# Mutating a nanobody against Gallaecimonas YfcL

The target was the YfcL protein from Gallaecimonas: MAYQQFLDNIQTQLDDLVVTGSDDDLFASGYLQGHVSLSAGQYELEETEPQVAELKVRVKASLNKAIEAGELNPQDQALVVGLWERVSQ

The starting nanobody, numbered sequentially along the chain, was: QVQLVETGGGLVQAGGSLRLSCVASGGTSGIFRMGWFRQAPGKERDFVAGILLGSDFTYYQDSVKGRFTISRDNAKNTVYLQMNSLKPEDTAVYYCKAVLDDEDDPGVEDYVWGRGTLVTVSS

The two are predicted to dock like this:
């Protein structure tokens, strides 16, 4: 799968959730979108060809760092990680 | 027993600004997210803005992005909604909501709502 198409597919799924979702869905999609966008932006500044597999590693590391910093309680962690697993297939 | 009290509502002309406050009292240590919702006459209660207390991450309904800012003052147990560039369609009762951990069922959240504060934006 092309790198940009992967990002576009994630964005489409997150946008759809915001239109029809609960406040938990708005939280989880917005929070995850921030981590994906930051990771992708930093990765794309490097002088290497971006790959989907490497982006997934970076997003997971970014989420894990936030969890270890205590940003999410267990309920919110489950929402965000679960959403990431669904949209990153 | 968490209780939420909203203040700051009122009548304002289109293009104007208001700042809403939500003061939390009681056993507030379990609150991990707070937010603002609004209910216009004849409509469902809609999400406006939220804040994650663990990191100060904020998120907004698209229609208010760039005009409204949610923030907090942890020392006062207070969450604010700064509303700028107000439009008649922003007219609603604004409610504060707190989301708490459910100790007995981690898949279920406990919610507390305030009584609301009326915002009227005239053209």
């Amino acid at each position: 799968m092309a790198y940009q198409q992967f990002l576009d597919n994630i964005q489409t799924q997150l946008d759809d959730l915001v239109v029809t979702g609960s406040d938990d869905d708005l939280f989880a999609s917005g929070y995850l979108q921030g981590h994906v966008s930051l990771s992708a932006g930093q990765y794309e500044l490097e002088e290497t060809e971006p790959q989907v597999a490497e982006l997934k590693v970076r997003v997971k590391a970014s989420l894990n760092k936030a969890i270890e910093a205590g940003e999410l309680n267990p309920q919110d962690q489950a929402l965000v990680v679960g959403l990431w697993e669904r949209v990153s297939q | 027993q968490v209780q939420l009290v909203e203040t700051g509502g009122g009548l304002v002309q289109a293009g104007g600004s208001l700042r809403l406050s939500c003061v939390a009292s009681g056993g507030t240590s379990g609150i991990f997210r707070m937010g603002w919702f609004r209910q216009a006459p004849g409509k469902e209660r809609d999400f406006v803005a939220g804040i994650l207390l663990g990191s100060d991450f904020t998120y907004y309904q698209d229609s208010v992005k760039g005009r409204f800012t949610i923030s907090r003052d942890n020392a006062k147990n207070t969450v604010y909604l700064q509303m700028n560039s107000l439009k008649p369609e922003d007219t609603a009762v604004y409610y504060c909501k707190a989301v708490l951990d459910d100790e007995d069922d981690p898949g279920v959240e406990d919610y507390v709502w305030g009584r609301g504060t009326l915002v009227t934006v005239s053209s």

All structures here were computed, and every verdict on binding came from a prediction rather than a measurement.

## 1. F32L

F32L, in CDR1, sharply reduced predicted binding relative to the starting design. The phenylalanine had rested against target N73 and D76, and with leucine the nanobody could not be placed reliably. A smaller, branched side chain may have been a poor substitute for the flat ring.

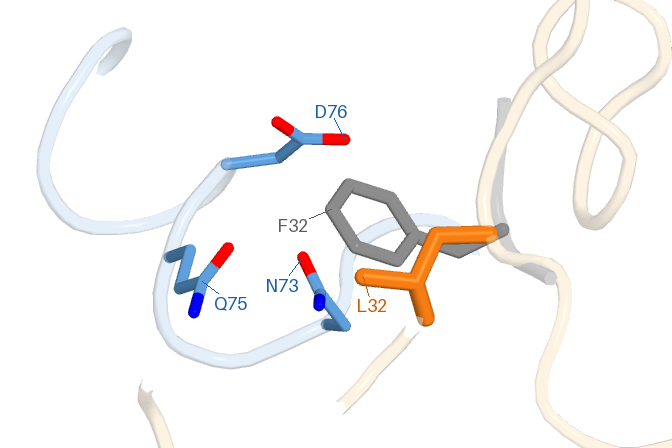
F32L overlaid on the earlier pose, with the old side chain gray, the new one orange, and target N73, Q75 and D76 blue. Here and below, any dashes link polar atoms that lie close in one sampled model; only those that persist from model to model count as bonds in the text.

## 2. Y59L

With Y59L in CDR2, the modelled interaction got much weaker. Y59 had covered L26 and F27 on a target helix, and the variant had no convincing binding mode. Leucine kept the position hydrophobic, which suggested that the reach or shape of the ring mattered too.

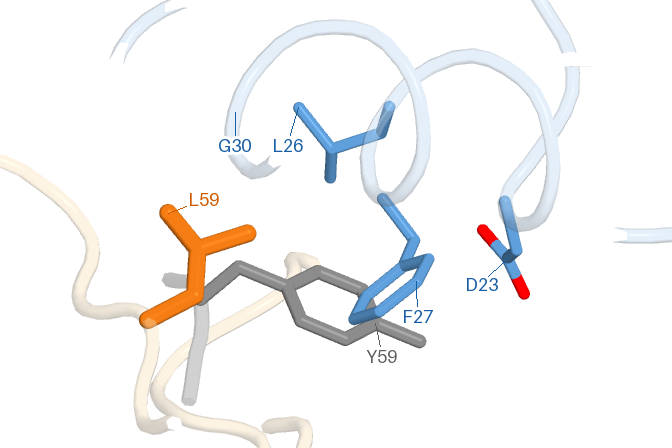
Y59L beside target D23, L26, F27 and G30.

## 3. F57P and Y59N

The CDR2 pair F57P and Y59N was expected to reduce affinity greatly. It removed the rings lying over target L26, F27, G30 and Y31, and no dependable complex emerged. Proline could also have distorted the backbone, but the effects of the two mutations could not be separated.

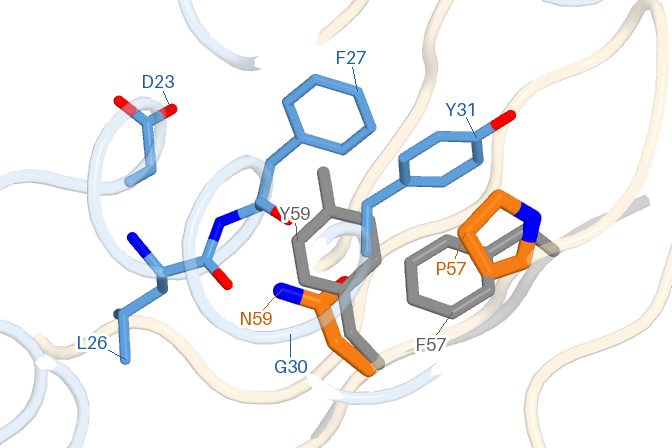
F57P and Y59N overlaid on the earlier pose, with target D23, L26, F27, G30 and Y31.

## 4. L52Y

Predicted binding fell steeply with L52Y in CDR2. The leucine had nestled among target F27, Y31 and L72, whereas the variant's placement was uncertain. Tyrosine was probably too bulky for that hydrophobic space. The starting design remained the current lead.

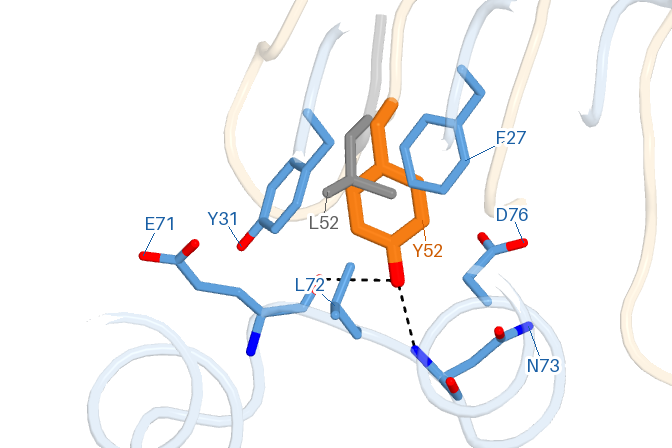
L52Y among target F27, Y31 and L72.

## 5. E109S

E109S, in CDR3, improved predicted binding and became the current lead. The glutamate had touched target Q75 while holding its negative charge near target D24 and D76. Serine kept the Q75 contact and hydrogen-bonded to target N73 and Q75, including a backbone bond to the latter. Relief of charge repulsion and better polar pairing probably both helped.

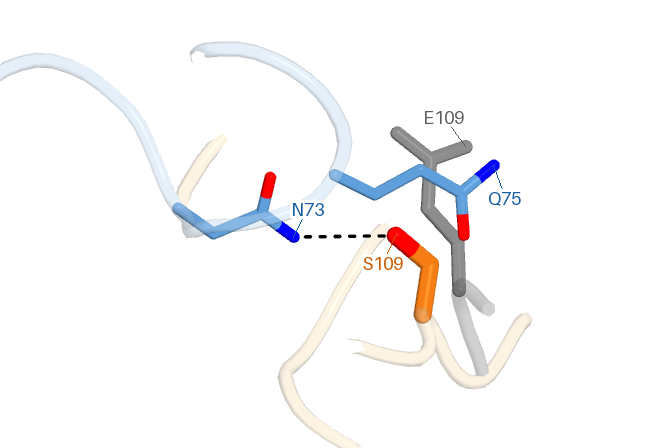
E109S near target N73 and Q75, with the old binder overlaid on the new pose.

## 6. F32N and G107Q

Combining F32N with the CDR3 mutation G107Q made the modelled interaction far weaker. In the current lead, F32 lay against target L72 and N73, while G107 only grazed target P74 and Q75. The variant could not be positioned with confidence. Loss of the ring was a plausible cause, given F32L, although G107Q was never tested alone.

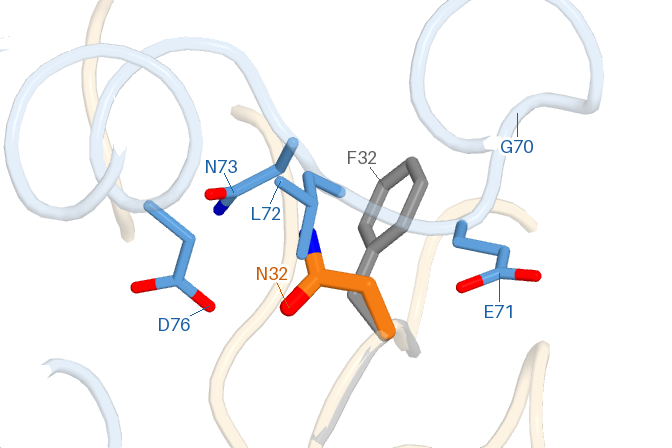
F32N overlaid on the earlier pose, near target L72, N73 and D76.

## 7. S55I

The CDR2 mutation S55I was expected to enhance affinity, and it was carried forward. Serine and isoleucine both leaned on E71 in a target loop, so the contacts did not explain the gain. The larger nonpolar side chain may have covered more of that glutamate's hydrocarbon stem.

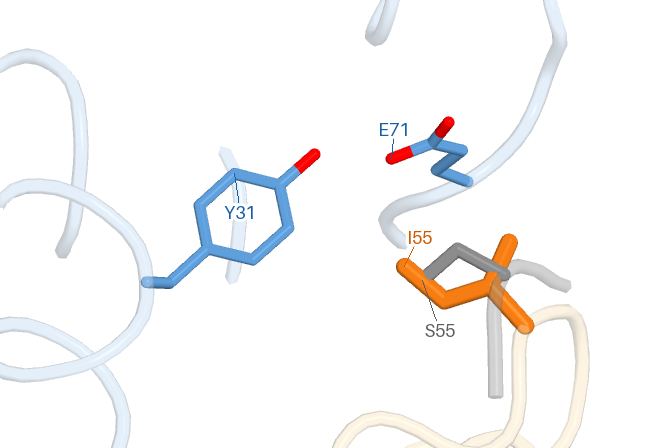
S55I next to target Y31 and E71.

## 8. G54S and V108T

The modelled interaction got stronger with G54S in CDR2 and V108T in CDR3, and both joined the current lead. G54 had lacked a stable partner, but serine met target E71 and hydrogen-bonded to its backbone. Binder position 108 only brushed target Q75 before and after. G54S therefore looked the likelier contributor, though no variant isolated it.

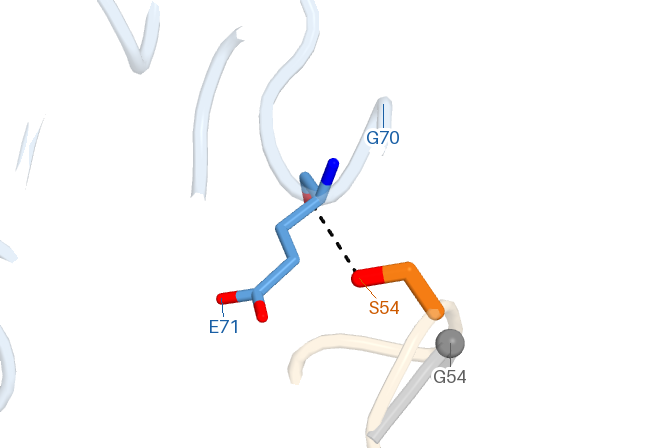
G54S beside target G70 and E71.

## 9. F32Y and D101F

Together, F32Y and the CDR3 mutation D101F reduced predicted binding, and the pair was dropped. Y32 kept contact with target N73 but lost L72. F101 settled against target P74, giving up the aspartate's hydrogen bond to N73, which may have been costly. Binder R33 gained a salt bridge and Y59 a hydrogen bond to target D23, but these did not rescue the variant.

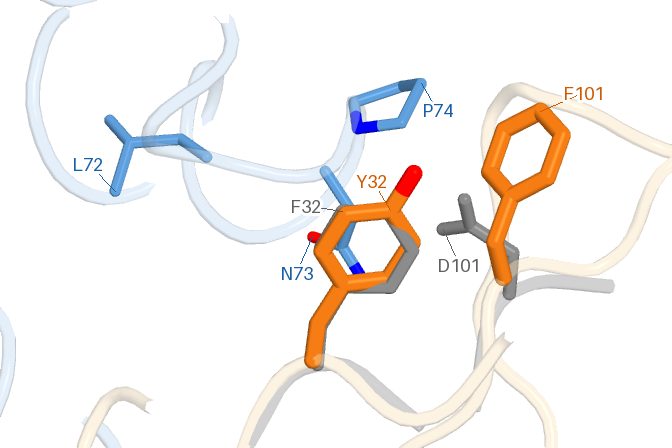
F32Y and D101F with target L72, N73 and P74.

## 10. L52R

A large drop in predicted binding followed L52R. The leucine's fit against target F27, Y31 and L72 gave way to an unreliable model of the complex. Although the target had acidic residues nearby, this particular spot was hydrophobic and probably could not accommodate a long, charged side chain.

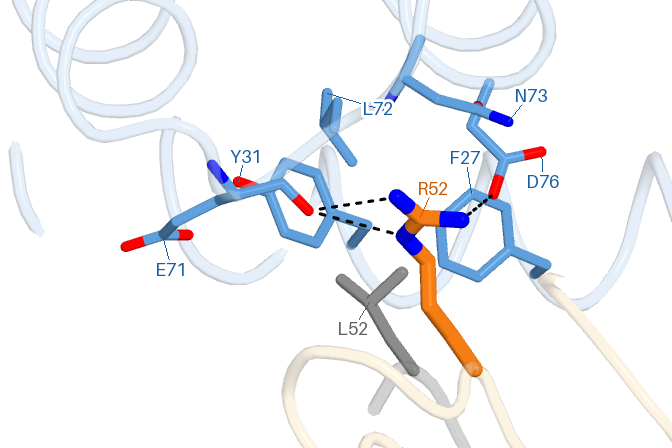
L52R with target F27, Y31, E71, L72 and D76.

## 11. Y111R

Y111R, in CDR3, left predicted binding essentially unchanged and was not kept. The tyrosine's hydrogen bond to target Q75 was exchanged for a salt bridge to target D24, and binder F32 picked up contact with target D76. The gains and the loss apparently balanced out.

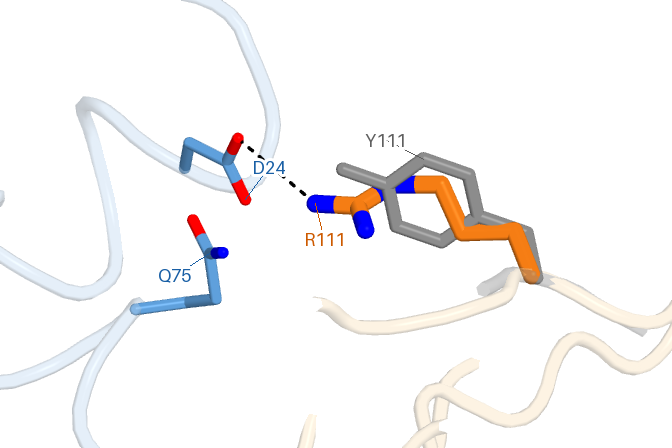
Y111R near target D24 and Q75.

## 12. Y59M

Y59M greatly weakened the modelled interaction. Methionine still reached target F27 but no longer covered L26. Elsewhere, binder Y111 lost its hydrogen bond to target Q75, while F32 gained contact with target D76. As with Y59L, a nonaromatic hydrophobic residue seemed unable to replace the broad tyrosine ring.

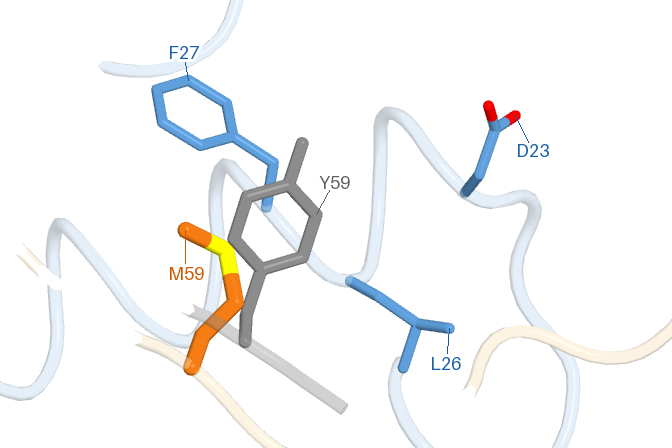
Y59M alongside target D23, L26 and F27.

## 13. F32Y and S109H

Pairing F32Y with S109H strongly reduced predicted binding. Y32 retained target L72 and N73, adding hydrogen bonds to D76 and the N73 backbone. H109 bonded to target N73 and Q75, whereas S109 in the current lead bonded only to Q75. Binder R33 and Y59 engaged target D23, and Y111 lost its bond to Q75.

These richer contacts did not explain the result. Histidine may have fitted poorly where serine had sat, but it was not tested alone.

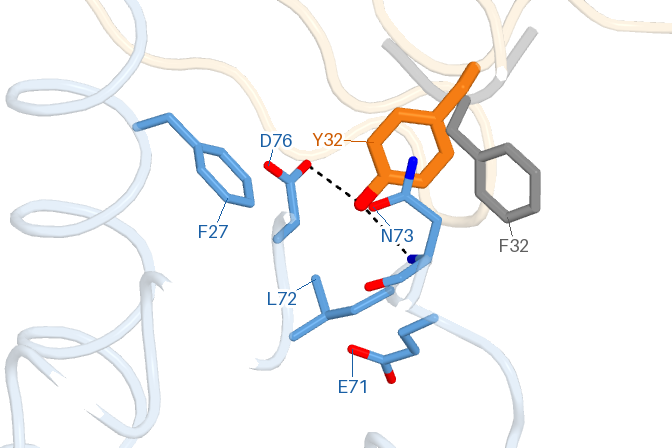
F32Y with target L72, N73 and D76.

## 14. S54K and Y111H

The variant carrying S54K and Y111H was expected to reduce affinity. K54 stayed against target E71 but lost the hydrogen bond to its backbone, with no salt bridge in return. H111 had no lasting contact where tyrosine had bonded to target Q75. Either loss could have outweighed the new links from binder R33 and Y59 to target D23.

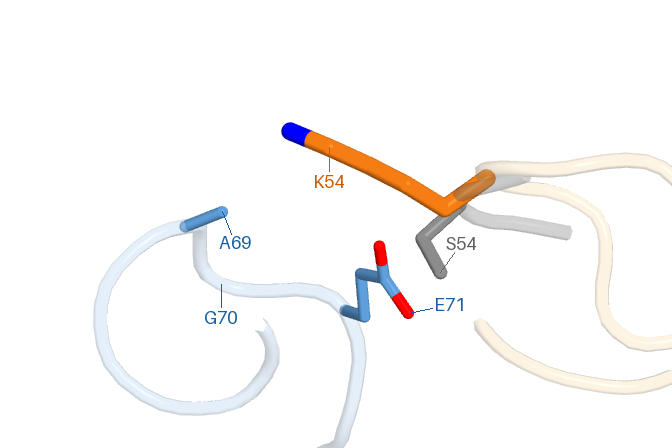
S54K beside target A69, G70 and E71.

## 15. L52F

With L52F, the modelled interaction became far weaker. No trustworthy arrangement replaced the leucine's contacts with target F27, Y31 and L72. Since phenylalanine had neither tyrosine's hydroxyl nor arginine's charge, excess size or unsuitable shape was the simplest reading of all three substitutions.

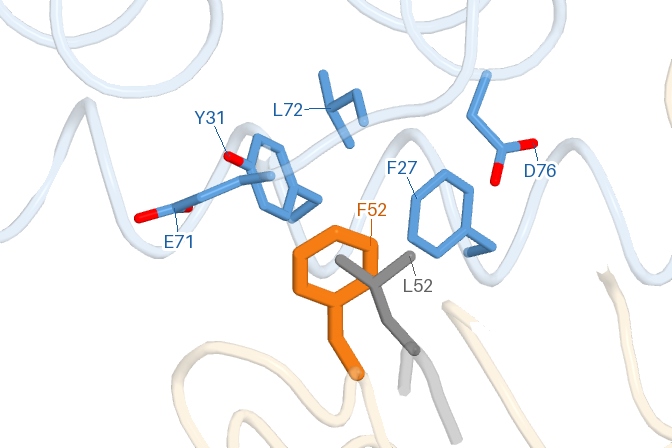
L52F amid target F27, Y31 and L72.

## 16. F57T and D101I

Predicted binding was heavily reduced by F57T with D101I, and the bound orientation became uncertain. F57 had lain across target F27, G30 and Y31, where the glycine likely left room for a ring that threonine could not fill. Isoleucine also could not reproduce the hydrogen bond from D101 to target N73. Either mutation, or both, could have been responsible.

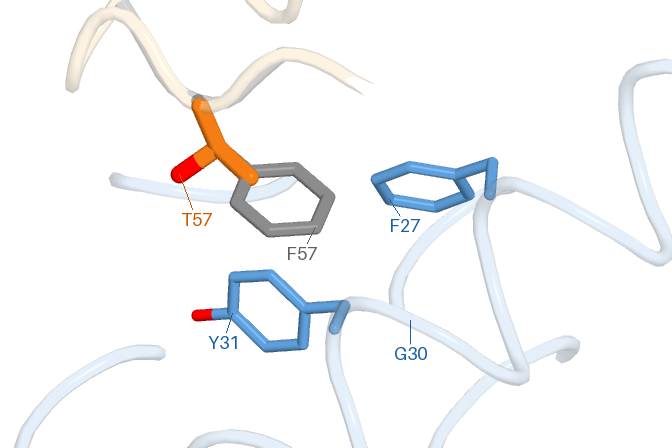
F57T overlaid on the earlier pose, with target F27, G30 and Y31.

## 17. L52Y and F57Y

L52Y plus F57Y was expected to cut affinity severely. Both original residues had contacted target F27 and Y31, and the variant found no well-defined placement. L52Y alone had already caused a large predicted loss, so this said little about whether binder position 57 could accept a hydroxyl.

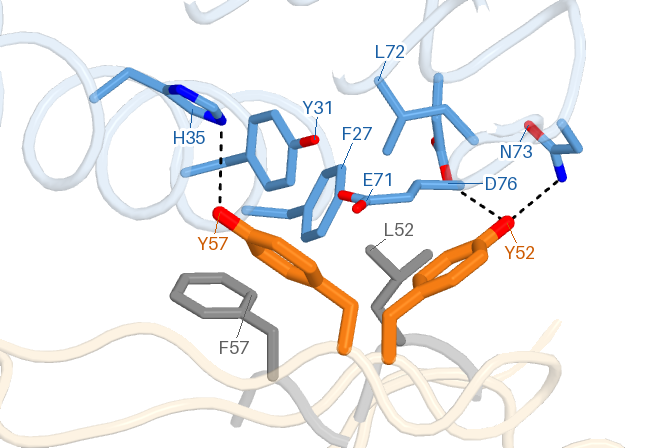
L52Y and F57Y with target F27, Y31, H35 and L72.

## 18. R33D and Y59S

R33D in CDR1, combined with Y59S, left the modelled interaction much weaker, and the current lead stayed in place. R33 had formed salt bridges with target D24 and D76 and rested on F27, while Y59 had covered target L26 and F27. The variant gave no credible complex. Aspartate probably repelled the acidic patch and serine likely left the hydrophobic one uncovered, though their shares were unknown.

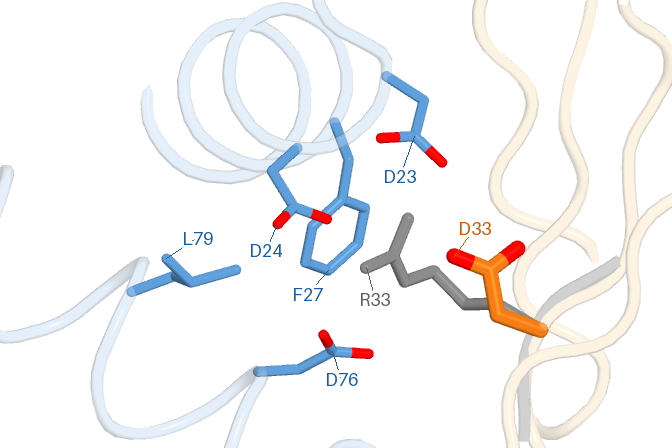
R33D overlaid on the earlier pose, near target D23, D24, F27 and D76.

## 19. F32Y and V99K

F32Y with the CDR3 mutation V99K improved predicted binding, and both were kept. V99 had only skimmed target Q75, whereas lysine formed a salt bridge with target D24. The ring at binder position 32 shifted from target L72 and N73 to N73 and D76. Binder R33 gained a salt bridge and Y59 a hydrogen bond to target D23, while K97 lost its bridge there, and binder S109 and Y111 lost their hydrogen bonds to target Q75.

The added positive charge was a plausible source of the gain, since F32Y and the new D23 contacts had also appeared in rejected variants. Without V99K alone, however, the credit belonged to the pair.

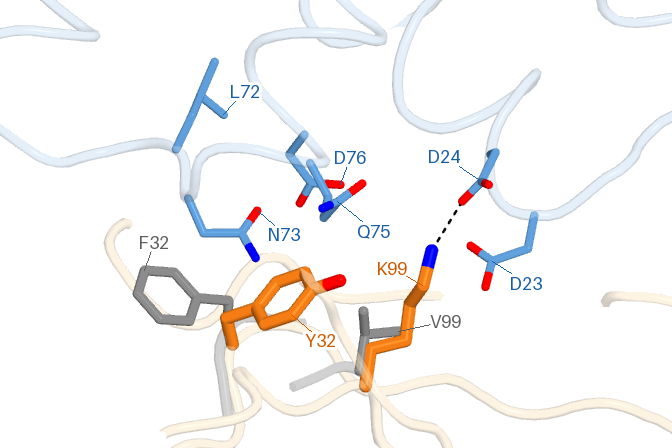
F32Y and V99K with target D23, D24, L72, N73, Q75 and D76.

## What the predictions favored against YfcL

The best design was variant 19, which carried F32Y, G54S, S55I, V99K, V108T and E109S. Its interface was modelled with confidence, and its predicted binding was greatly improved over the start.

Its sequence was: QVQLVETGGGLVQAGGSLRLSCVASGGTSGIYRMGWFRQAPGKERDFVAGILLSIDFTYYQDSVKGRFTISRDNAKNTVYLQMNSLKPEDTAVYYCKAKLDDEDDPGTSDYVWGRGTLVTVSS

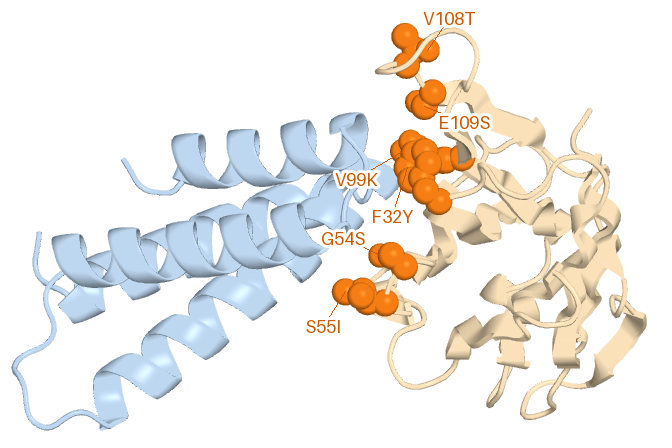
The whole final complex, with the target pale blue, the binder pale orange and side chains that differ from the start as orange spheres.

The predictions favored a closely fitted hydrophobic cover for target L26, F27, G30 and Y31. On the binder, that meant leucine at 52, phenylalanine at 57 and tyrosine at 59, with framework F37 and F47 alongside at target D23. Larger residues at 52 and nonaromatic ones at 59 consistently fared badly, while the evidence for 57 came only from paired mutations.

Facing target D23, D24 and D76, the models preferred positive charge, supplied by binder R33 and K99, and a small neutral serine over glutamate at 109. An extra salt bridge did not guarantee a gain, as Y111R showed.

Along target E71 to D76, the favored binder had an aromatic ring at 32, isoleucine at 55, and hydrogen bonds from S54, D101 and the G107 backbone. The changes to avoid, by these predictions, were crowding position 52, stripping the interface rings, trading away the short polar side chains at 54 and 101, and pointing acidic residues at the target's aspartates.